Editing a minibinder against a bacterial TrmB-domain protein

The target was a bacterial protein annotated as containing a TrmB transcription regulator N-terminal domain, and the sequence used may be only one domain of it. The site lay in its C-terminal half, on a helix and the loops beside it.

Target sequence: MENVKRILAAINIPVPAQAIYVSLLEKGRATARTLALRTGITRTSIYDQVKILRDKGLVTELSVEGKTFFEASDVRQLSALLDEQLEKLTVQKKFLSQNLSSLAQKTRSAQPKVRFFEGQEGVRQLLKDLLWYDDIALHIYWPYEQMLNFLGKEFLLWFSARRAAHGISIQTIWGARPKKVTKNIFIDDGPDVERRILESQQPSPMGYVIYENKVAFISSQKESFGFIVESTEFVALQQMQFDILWKAARKK

Starting minibinder, 94 residues: SLPEELLEEYKEILLKMKKEFKEGVKEVMKLLDSEEFKKAKNKKERYKVARKFAKKAEEFGSEILGFMLLHLIKNGYSREEIKNFFKEVEKVVQ

Predicted starting complex, target first:
């Protein structure tokens, strides 16, 4: 019955009404008095909650020997209500897709902002922000081996596949030459990826990605966080610093 | 070689999801035999056609096959060499 409650929640049935419906399924049809006894819900609340169920076609009312009983309708009604929700969400998603540029323009004059992301999954979601763009350039500084260990090879391979499909080009600086990953997805990449190495005695545990009007920062492993700064002026500062590092970095 | 490196790099993922990638390989073979791909005169035009496929491949979970295709095209591999590579991928996902 836990799964039935989850279905009812998905179609916006309140918790008290869920309890009433499940009671009708498990223990059979009942009067309002019997439902109140079974569920611990007051009789006045029973009538309100049963109305919600009746309006959705989940409960029917019947008269037996002058008494009013409530009975669960055919459970296939749950499937019909789920289909209605799926159709509604599909229509809303299509509307959003058709209006996405217009809605995005309305947020352009927003103040500079910072979005914070926690943990491995949070940083994976941060990187997915890059994939909302097509035909853009990324300027990256990061500790490749630490990022690989933190995000996982499977995620980075997935990200690389989507990046390429979206026409996202890369100029990347690695803070150290990787030991055993030289023949990974970065070897023999085409002209849309350019990699340089800026060797240091100890690579930074943080990296960053500059894209559009944003800079994303990622902590590699100890602190497990990231943040995106949306600011034209901050991007300009970070780009200036990247350009200096890029000029100093070696192609091999 | 790049084909060997791509296969080695993705082999574990391909093995985990054989059924999904088996269908994706059929779609790559259709693309490679399509008039649109054959009519593409140079590497740049082949890449453009393949990139459309790679975006569609997201819909059926085969973006990795799209990446392999794009990578081989960027590196100047011929249509026949690319077909031979995906025949090797097909063996892995059998």
């Amino acid at each position: 019955m836990e799964n039935v409650k989850r279905i009812l929640a998905a179609i916006n049935i309140p918790v008290p009404a869920q309890a009433i419906y499940v009671s009708l399924l498990e223990k059979g049809r009942a009067t309002a008095r019997t439902l109140a006894l079974r569920t611990g819900i007051t009789r006045t609340s029973i009538y309100d909650q049963v109305k919600i169920l009746r309006d959705k076609g989940l409960v029917t009312e019947l008269s037996v020997e002058g008494k009013t009983f409530f009975e669960a309708s055919d459970v296939r009604q749950l499937s019909a209500l789920l289909d209605e929700q799926l159709e509604k969400l599909t229509v809303q998603k299509k509307f959003l897709s058709q209006n996405l540029s217009s809605l995005a323009q309305k947020t352009r004059s927003a103040q500079p902002k910072v979005r914070f992301f926690e943990g491995q999954e949070g940083v994976r979601q941060l990187l997915k922000d890059l994939l909302w763009y097509d035909d853009i350039a990324l300027h990256i500084y990061w500790p490749y081996e630490q990022m690989l260990n933190f995000l996982g090879k499977e995620f980075l391979l997935w990200f690389s596949a989507r990046r390429a499909a979206h026409g996202i080009s890369i100029q990347t600086i690695w803070g150290a030459r990787p030991k055993k990953v030289t023949k990974n997805i970065f070897i023999d990449d085409g002209p849309d990826v350019e990699r340089r190495i800026l060797e240091s005695q100890q690579p930074s545990p943080m990296g960053y990605v500059i894209y559009e009007n944003k800079v994303a920062f990622i902590s590699s492993q100890k602190e497990s966080f990231g943040f995106i700064v949306e600011s034209t002026e901050f991007v300009a500062l970070q780009q200036m610093q990247f350009d200096i590092l890029w000029k100093a970095a070696r192609k091999k | 070689s790049l084909p060997e490196e791509l296969l080695e790099e993705y082999k574990e993922i391909l093995l985990k999801m054989k059924k999904e990638f088996k269908e994706g390989v059929k779609e790559v073979m259709k693309l490679l035999d399509s008039e649109e791909f054959k009519k593409a005169k140079n590497k740049k035009e082949r890449y453009k056609v393949a990139r459309k496929f790679a975006k569609k491949a997201e819909e059926f979970g085969s973006e990795i096959l799209g990446f392999m295709l794009l990578h081989l095209i960027k590196n100047g591999y011929s249509r026949e060499e690319i077909k031979n590579f995906f025949k090797e991928v097909e063996k892995v996902v059998q």

All structures here were computed, and so was every verdict on whether binding rose, fell or held; nothing was measured.

On the target, the helix ran from about K153 to H166, flanked by the acidic pair D134 and D135 and a loop from K183 to D192. The binder faced it with helices 1, 4 and 5. Each step edited the template, meaning the best design so far, and was compared with it. Edited positions always belong to the binder.

The first step, K55W, was predicted to impair binding severely. In helix 4, the lysine had formed a salt bridge with the target's D134, whereas tryptophan only rested against the target's H166. Losing a polar partner for that aspartate probably cost more than the ring recovered, and the edit was dropped.

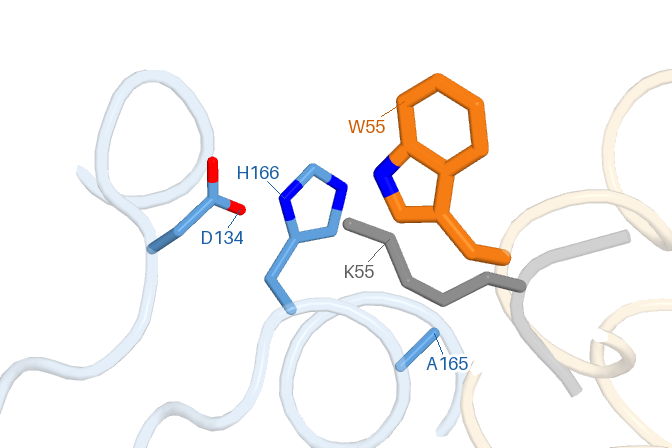
K55W near target D134, A165 and H166, with the old side chain in gray, the new one in orange and target residues in blue. Only one of the repeated predictions is pictured each time, with dashes for its possible hydrogen bonds; the text follows the consensus of the predictions, so the two can differ.

E58F came next and was expected to hurt. This loop glutamate had made a salt bridge with target R162 and a hydrogen bond to H166. Phenylalanine could make neither and only grazed R162, so it seemingly offered nothing in exchange. The template stayed.

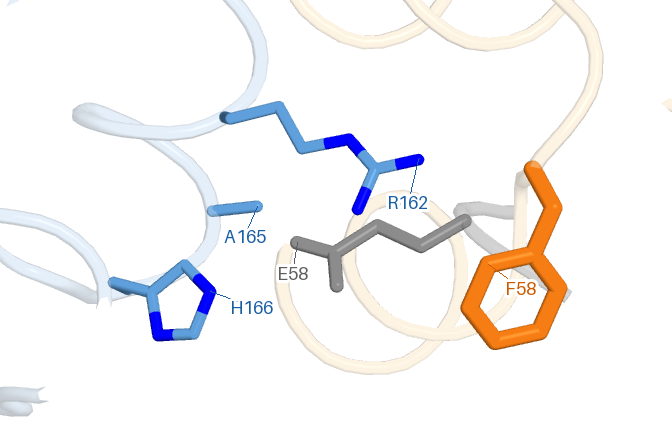
E58F beside target R162, A165 and H166.

Combining E58L, E63D and F67Y left predicted binding about the same. Leucine lay against target R162 and A165, perhaps fitting better than phenylalanine had. In helix 5, the shorter D63 kept the salt bridge to target R162 but lost the hydrogen bond to W158, while Y67 covered target S160, A161 and A164 as before. Gains and losses may have cancelled, and none of these edits was kept.

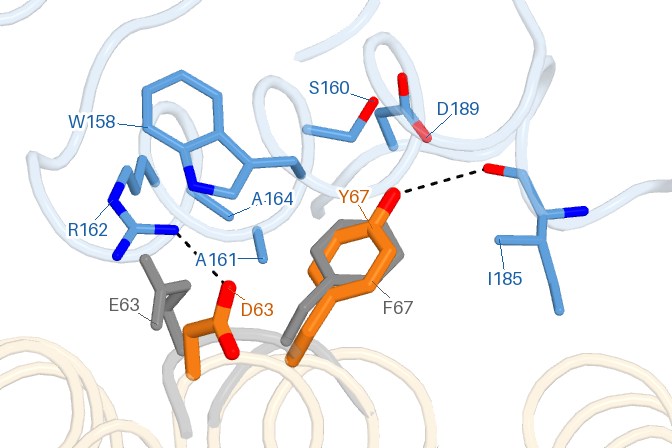
F67Y and E63D with target W158, S160, A161, R162 and A164.

With H71M, the design was more likely to bind, by the model. The helix 5 histidine had hydrogen-bonded to target D189; methionine instead settled against F186, G190 and P191 of the same loop. The binder's E5 also reached target F186, and its F67 reached P191. A flexible, nonpolar side chain plausibly suited that part of the loop better. This became the template.

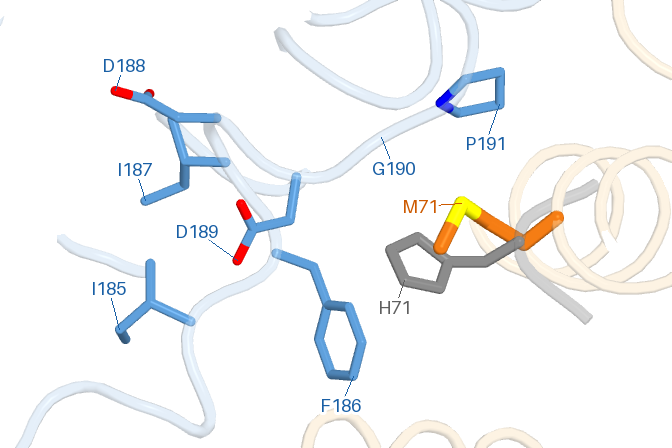
H71M against the target loop from I185 to P191.

R51S with E63D was expected to hurt badly, and the model could no longer place the binder reliably. In helix 4, R51 had paired with target D135 and hydrogen-bonded to the backbone of A165 and H166, where the end of a helix exposes carbonyls that suit arginine. Serine is far too short for that job. Since E63D had appeared in a neutral combination, R51S was the likelier culprit, though it was not tested alone. Both were discarded.

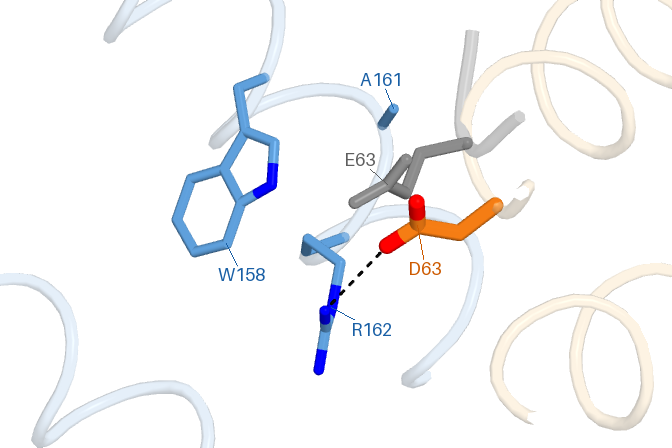
E63D near target W158, A161 and R162.

The next step, Y10L, Y47W and K55M, made binding much less likely, by the model. L10 in helix 1 still touched target L157, but W47 in helix 4 gave up tyrosine's contact with target P191 and merely brushed D192. M55 stayed against target A165 without the salt bridge to D134. That loss echoed K55W, although blame could not be assigned among the edits, and the template stood.

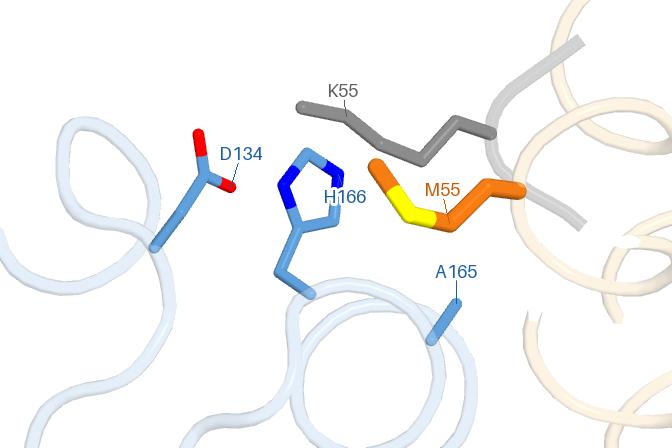
K55M with target D134, A165 and H166.

K16I, F67Y and L70Y together were predicted to impair binding sharply, leaving no trustworthy bound structure. Isoleucine removed the charge that had linked helix 1 to target E154. Tyrosine at 70 put a large ring where leucine in helix 5 had met the target's small A164. Either could have mattered, while F67Y had been tolerated in other company. The set was rejected.

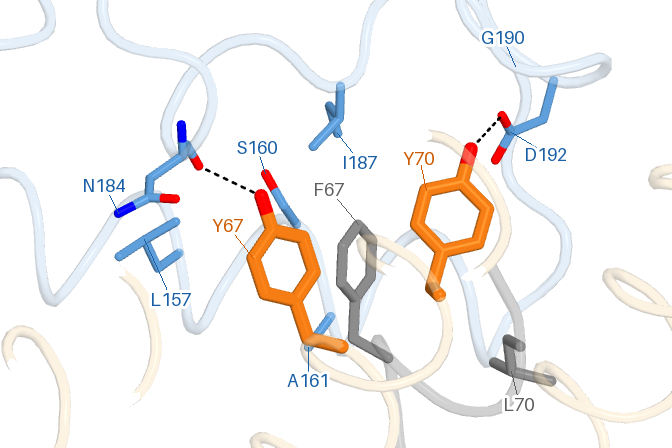
F67Y and L70Y among target L157, S160, A161, I187, G190 and D192.

Y47I plus L70V was also expected to do a great deal of harm, again without a dependable placement. The binder's Y47 had leaned on target P191, and its L70 on A164. Both replacements are shorter and beta-branched, so they may have fallen short of the target or sat poorly in their helices. Neither was carried forward.

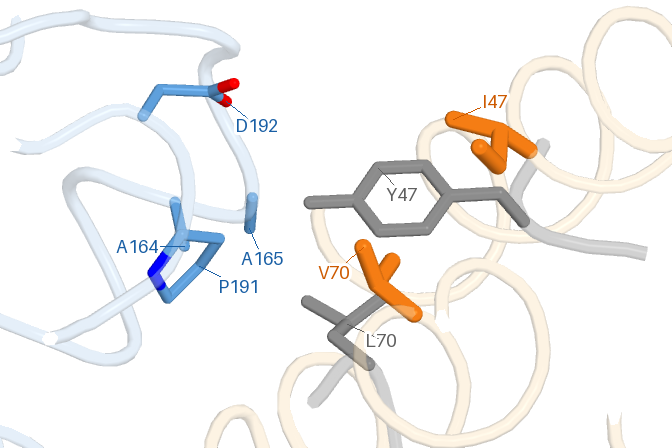
L70V and Y47I near target A164, A165, P191 and D192.

L14F, M17R and F67Y were predicted to improve binding. Position 14 had no consistent target contact before or after. R17, in the loop after helix 1, added a salt bridge to target E154 where methionine had contributed none. Y67 kept most of phenylalanine's contacts, reached target L157, and hydrogen-bonded to the backbone of I187 and G190, apparently tying the target's helix and loop together. The credit belonged to the set, as F67Y had never been tried alone, and all three entered the template.

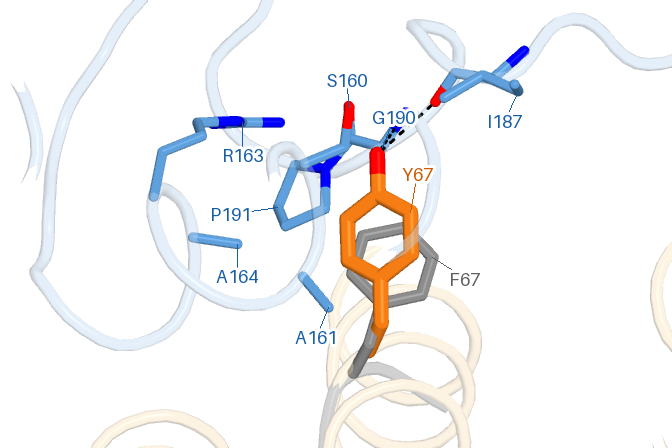
F67Y between target S160, A161 and A164 and loop residues I187, G190 and P191.

E12D with K55Y was expected to help. In helix 1, D12 formed a salt bridge with target K153 that the glutamate had not. Y55 traded lysine's salt bridge for a hydrogen bond to the same target D134, laid its ring against D134 and H166, and made a backbone hydrogen bond with R162. Unlike tryptophan or methionine, it kept a polar link to the aspartate, which may explain the difference, though D12 could have contributed too. The binder's E58 lost its contacts with target R162 and H166, so these were evidently not essential here. Both edits joined the template.

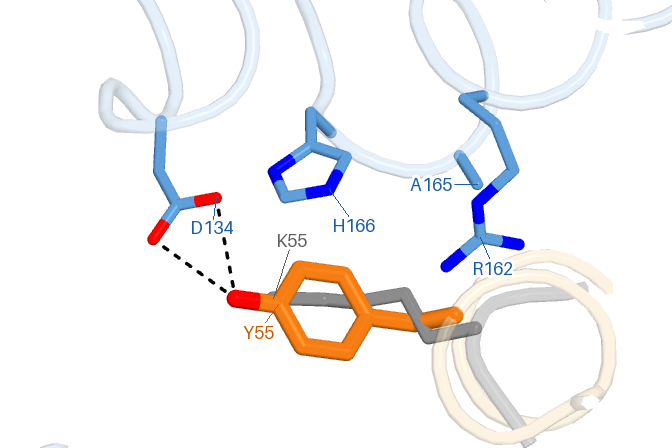
K55Y alongside target D134, R162, A165 and H166.

Y67H made no real difference to predicted binding. Histidine touched less of the target helix, retaining S160 and A161, and hydrogen-bonded to the backbone of D189 instead of I187 and G190. A smaller ring that could still reach the loop seemed sufficient, but with no gain, the template kept tyrosine.

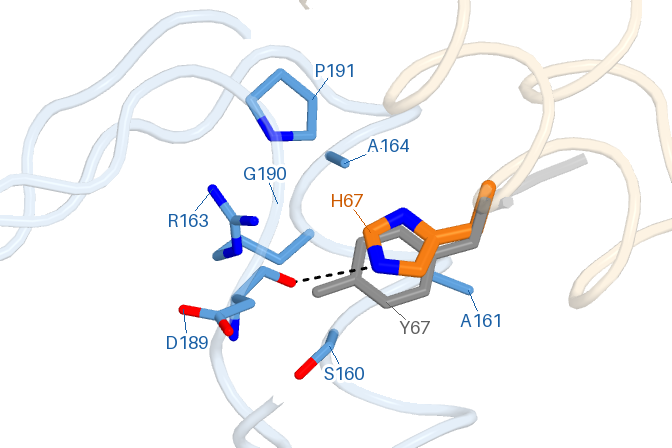
Y67H with target S160, A161, A164, D189, G190 and P191.

On its own, L70Y made the design far less likely to bind, by the model. Tyrosine actually touched more of the target, adding A165 and P191 to A164. However, the binder's M71 lost target G190, its K74 lost P191, and its Y55 lost the backbone bond with R162. The ring may have pushed its neighbours out of register, and it was not kept.

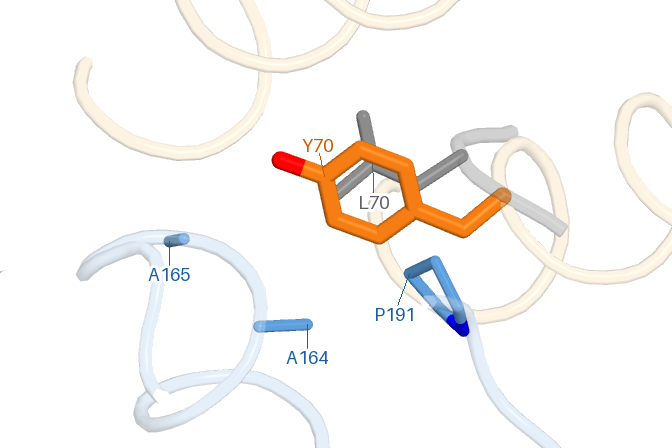
L70Y against target A164, A165 and P191.

A large impairment of binding was predicted for R17G, A54P and E63A. Glycine gave up the salt bridge to target E154. Alanine at 63 lost the bonds to target W158 and R162. Proline at 54 no longer met target R162 or A165 and probably distorted helix 4, since the binder's R51 also lost its hold on the end of the target helix. With several plausible causes, the step was abandoned.

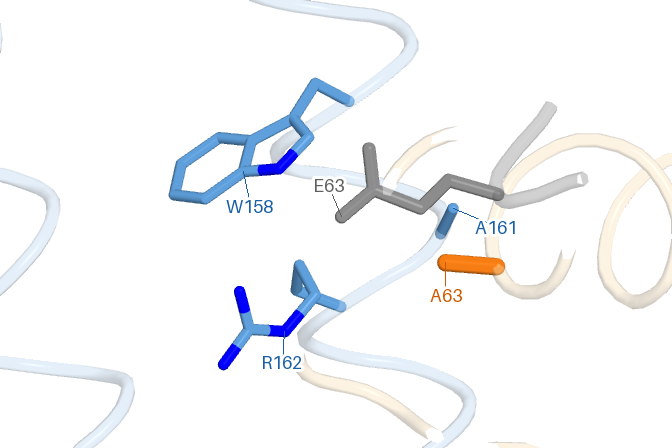
E63A near target W158, A161 and R162.

E5Y, K16R and Y67D were expected to hurt greatly, and no convincing complex emerged. The binder's E5 had touched target I185, and arginine at 16 retained the charge that had suited target E154. Y67D looked the most disruptive, placing a short, charged group where a ring had covered target L157, A161 and A164, but that remained an inference. The template was unchanged.

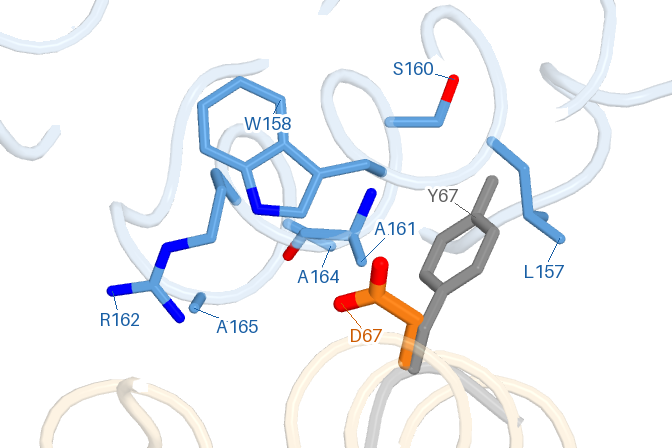
Y67D, with the variant laid onto the earlier design's pose, near target L157, S160, A161 and A164.

After E9A, F60Q and I64L, the model rated binding much less likely. Alanine in helix 1 kept a backbone hydrogen bond with target K153 but lost the salt bridge, as did the binder's D12. In helix 5, Q60 left target W158, and L64 only skimmed A161 where isoleucine had covered L157 and W158. Both a charged and a hydrophobic patch had been thinned, and the edits were dropped.

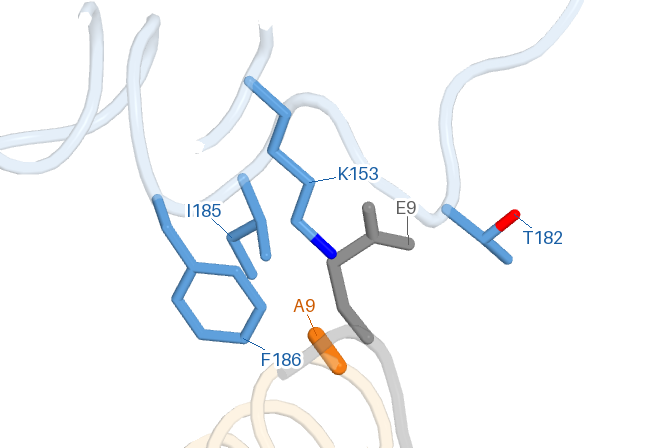
E9A beside target K153, I185 and F186.

The single edit I64E was predicted to impair binding heavily. Glutamate still touched target L157 but lost W158, and the binder's A54 and Y55 lost their backbone bonds with target R162. A carboxylate probably paid a steep price for shedding water against this hydrophobic surface. Isoleucine stayed.

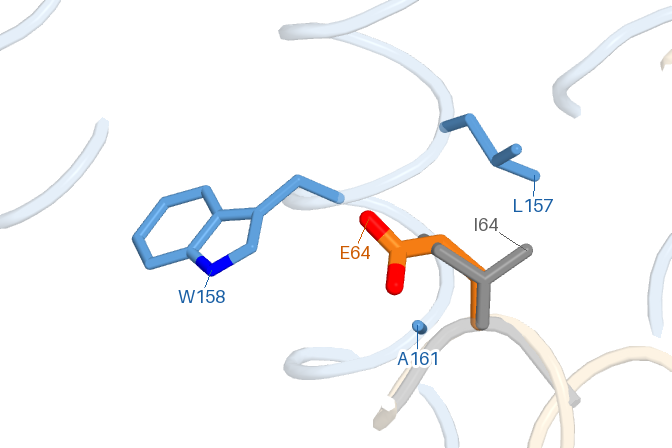
I64E facing target L157, W158 and A161.

L6F, Y55P and E63Q were expected to hurt substantially. F6 in helix 1 touched target I185 just as leucine had. Q63 kept the hydrogen bond to target W158 but could not form the salt bridge with R162. P55 lost target D134 and H166, and the binder's R51 slipped off A165, suggesting again that proline upset helix 4. These edits were not adopted.

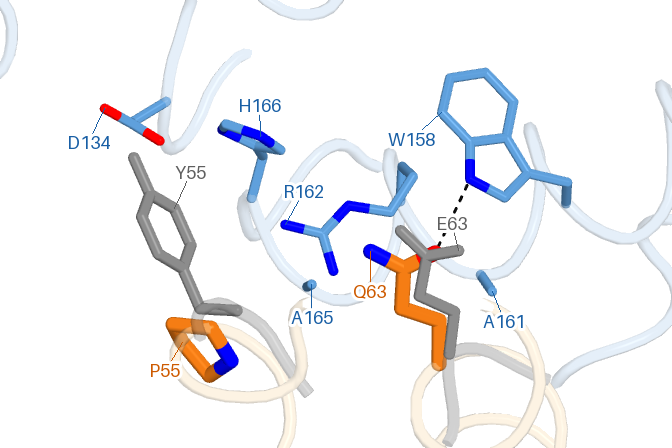
E63Q and Y55P with target D134, W158, R162, A165 and H166.

The best design overall carried E12D, L14F, M17R, K55Y, F67Y and H71M. By the model, it was far more likely to bind than the starting design, and its interface was predicted with confidence.

Final sequence: SLPEELLEEYKDIFLKRKKEFKEGVKEVMKLLDSEEFKKAKNKKERYKVARKFAYKAEEFGSEILGYMLLMLIKNGYSREEIKNFFKEVEKVVQ

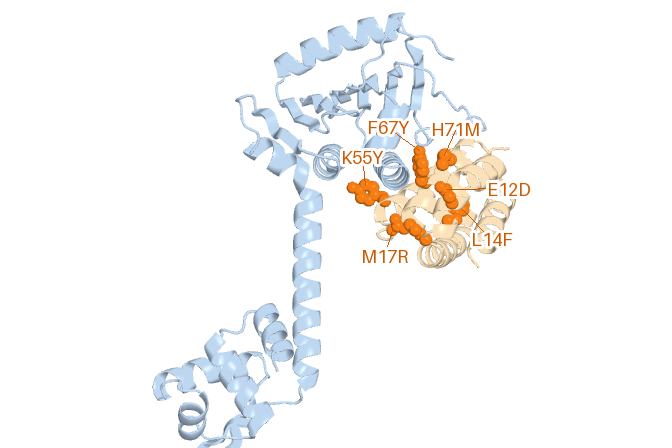
The whole final complex, with the target in pale blue, the binder in pale orange and side chains that differ from the start as orange spheres.

For this target, the predictions favored a hydrophobic centre on binder helix 5: F60 and I64 over target W158 and L157, tyrosine or histidine at 67 between the target's helix and loop, leucine at 70 against A164, and methionine at 71 by G190. Around it they favored matched polar groups, with binder E9 and D12 facing target K153, binder K16 and R17 facing E154, and binder E63 facing R162 and W158. On helix 4, they favored arginine at 51 for target D135 and the helix end, and a hydrogen-bond donor at 55 that reached D134.

The clearest things to avoid, each tested alone, were tryptophan at 55, a negative charge at 64, tyrosine at 70 and, less severely, phenylalanine at 58. Prolines in helix 4 and a shortened side chain at 51 also looked unfavorable, though that evidence came only from combined edits.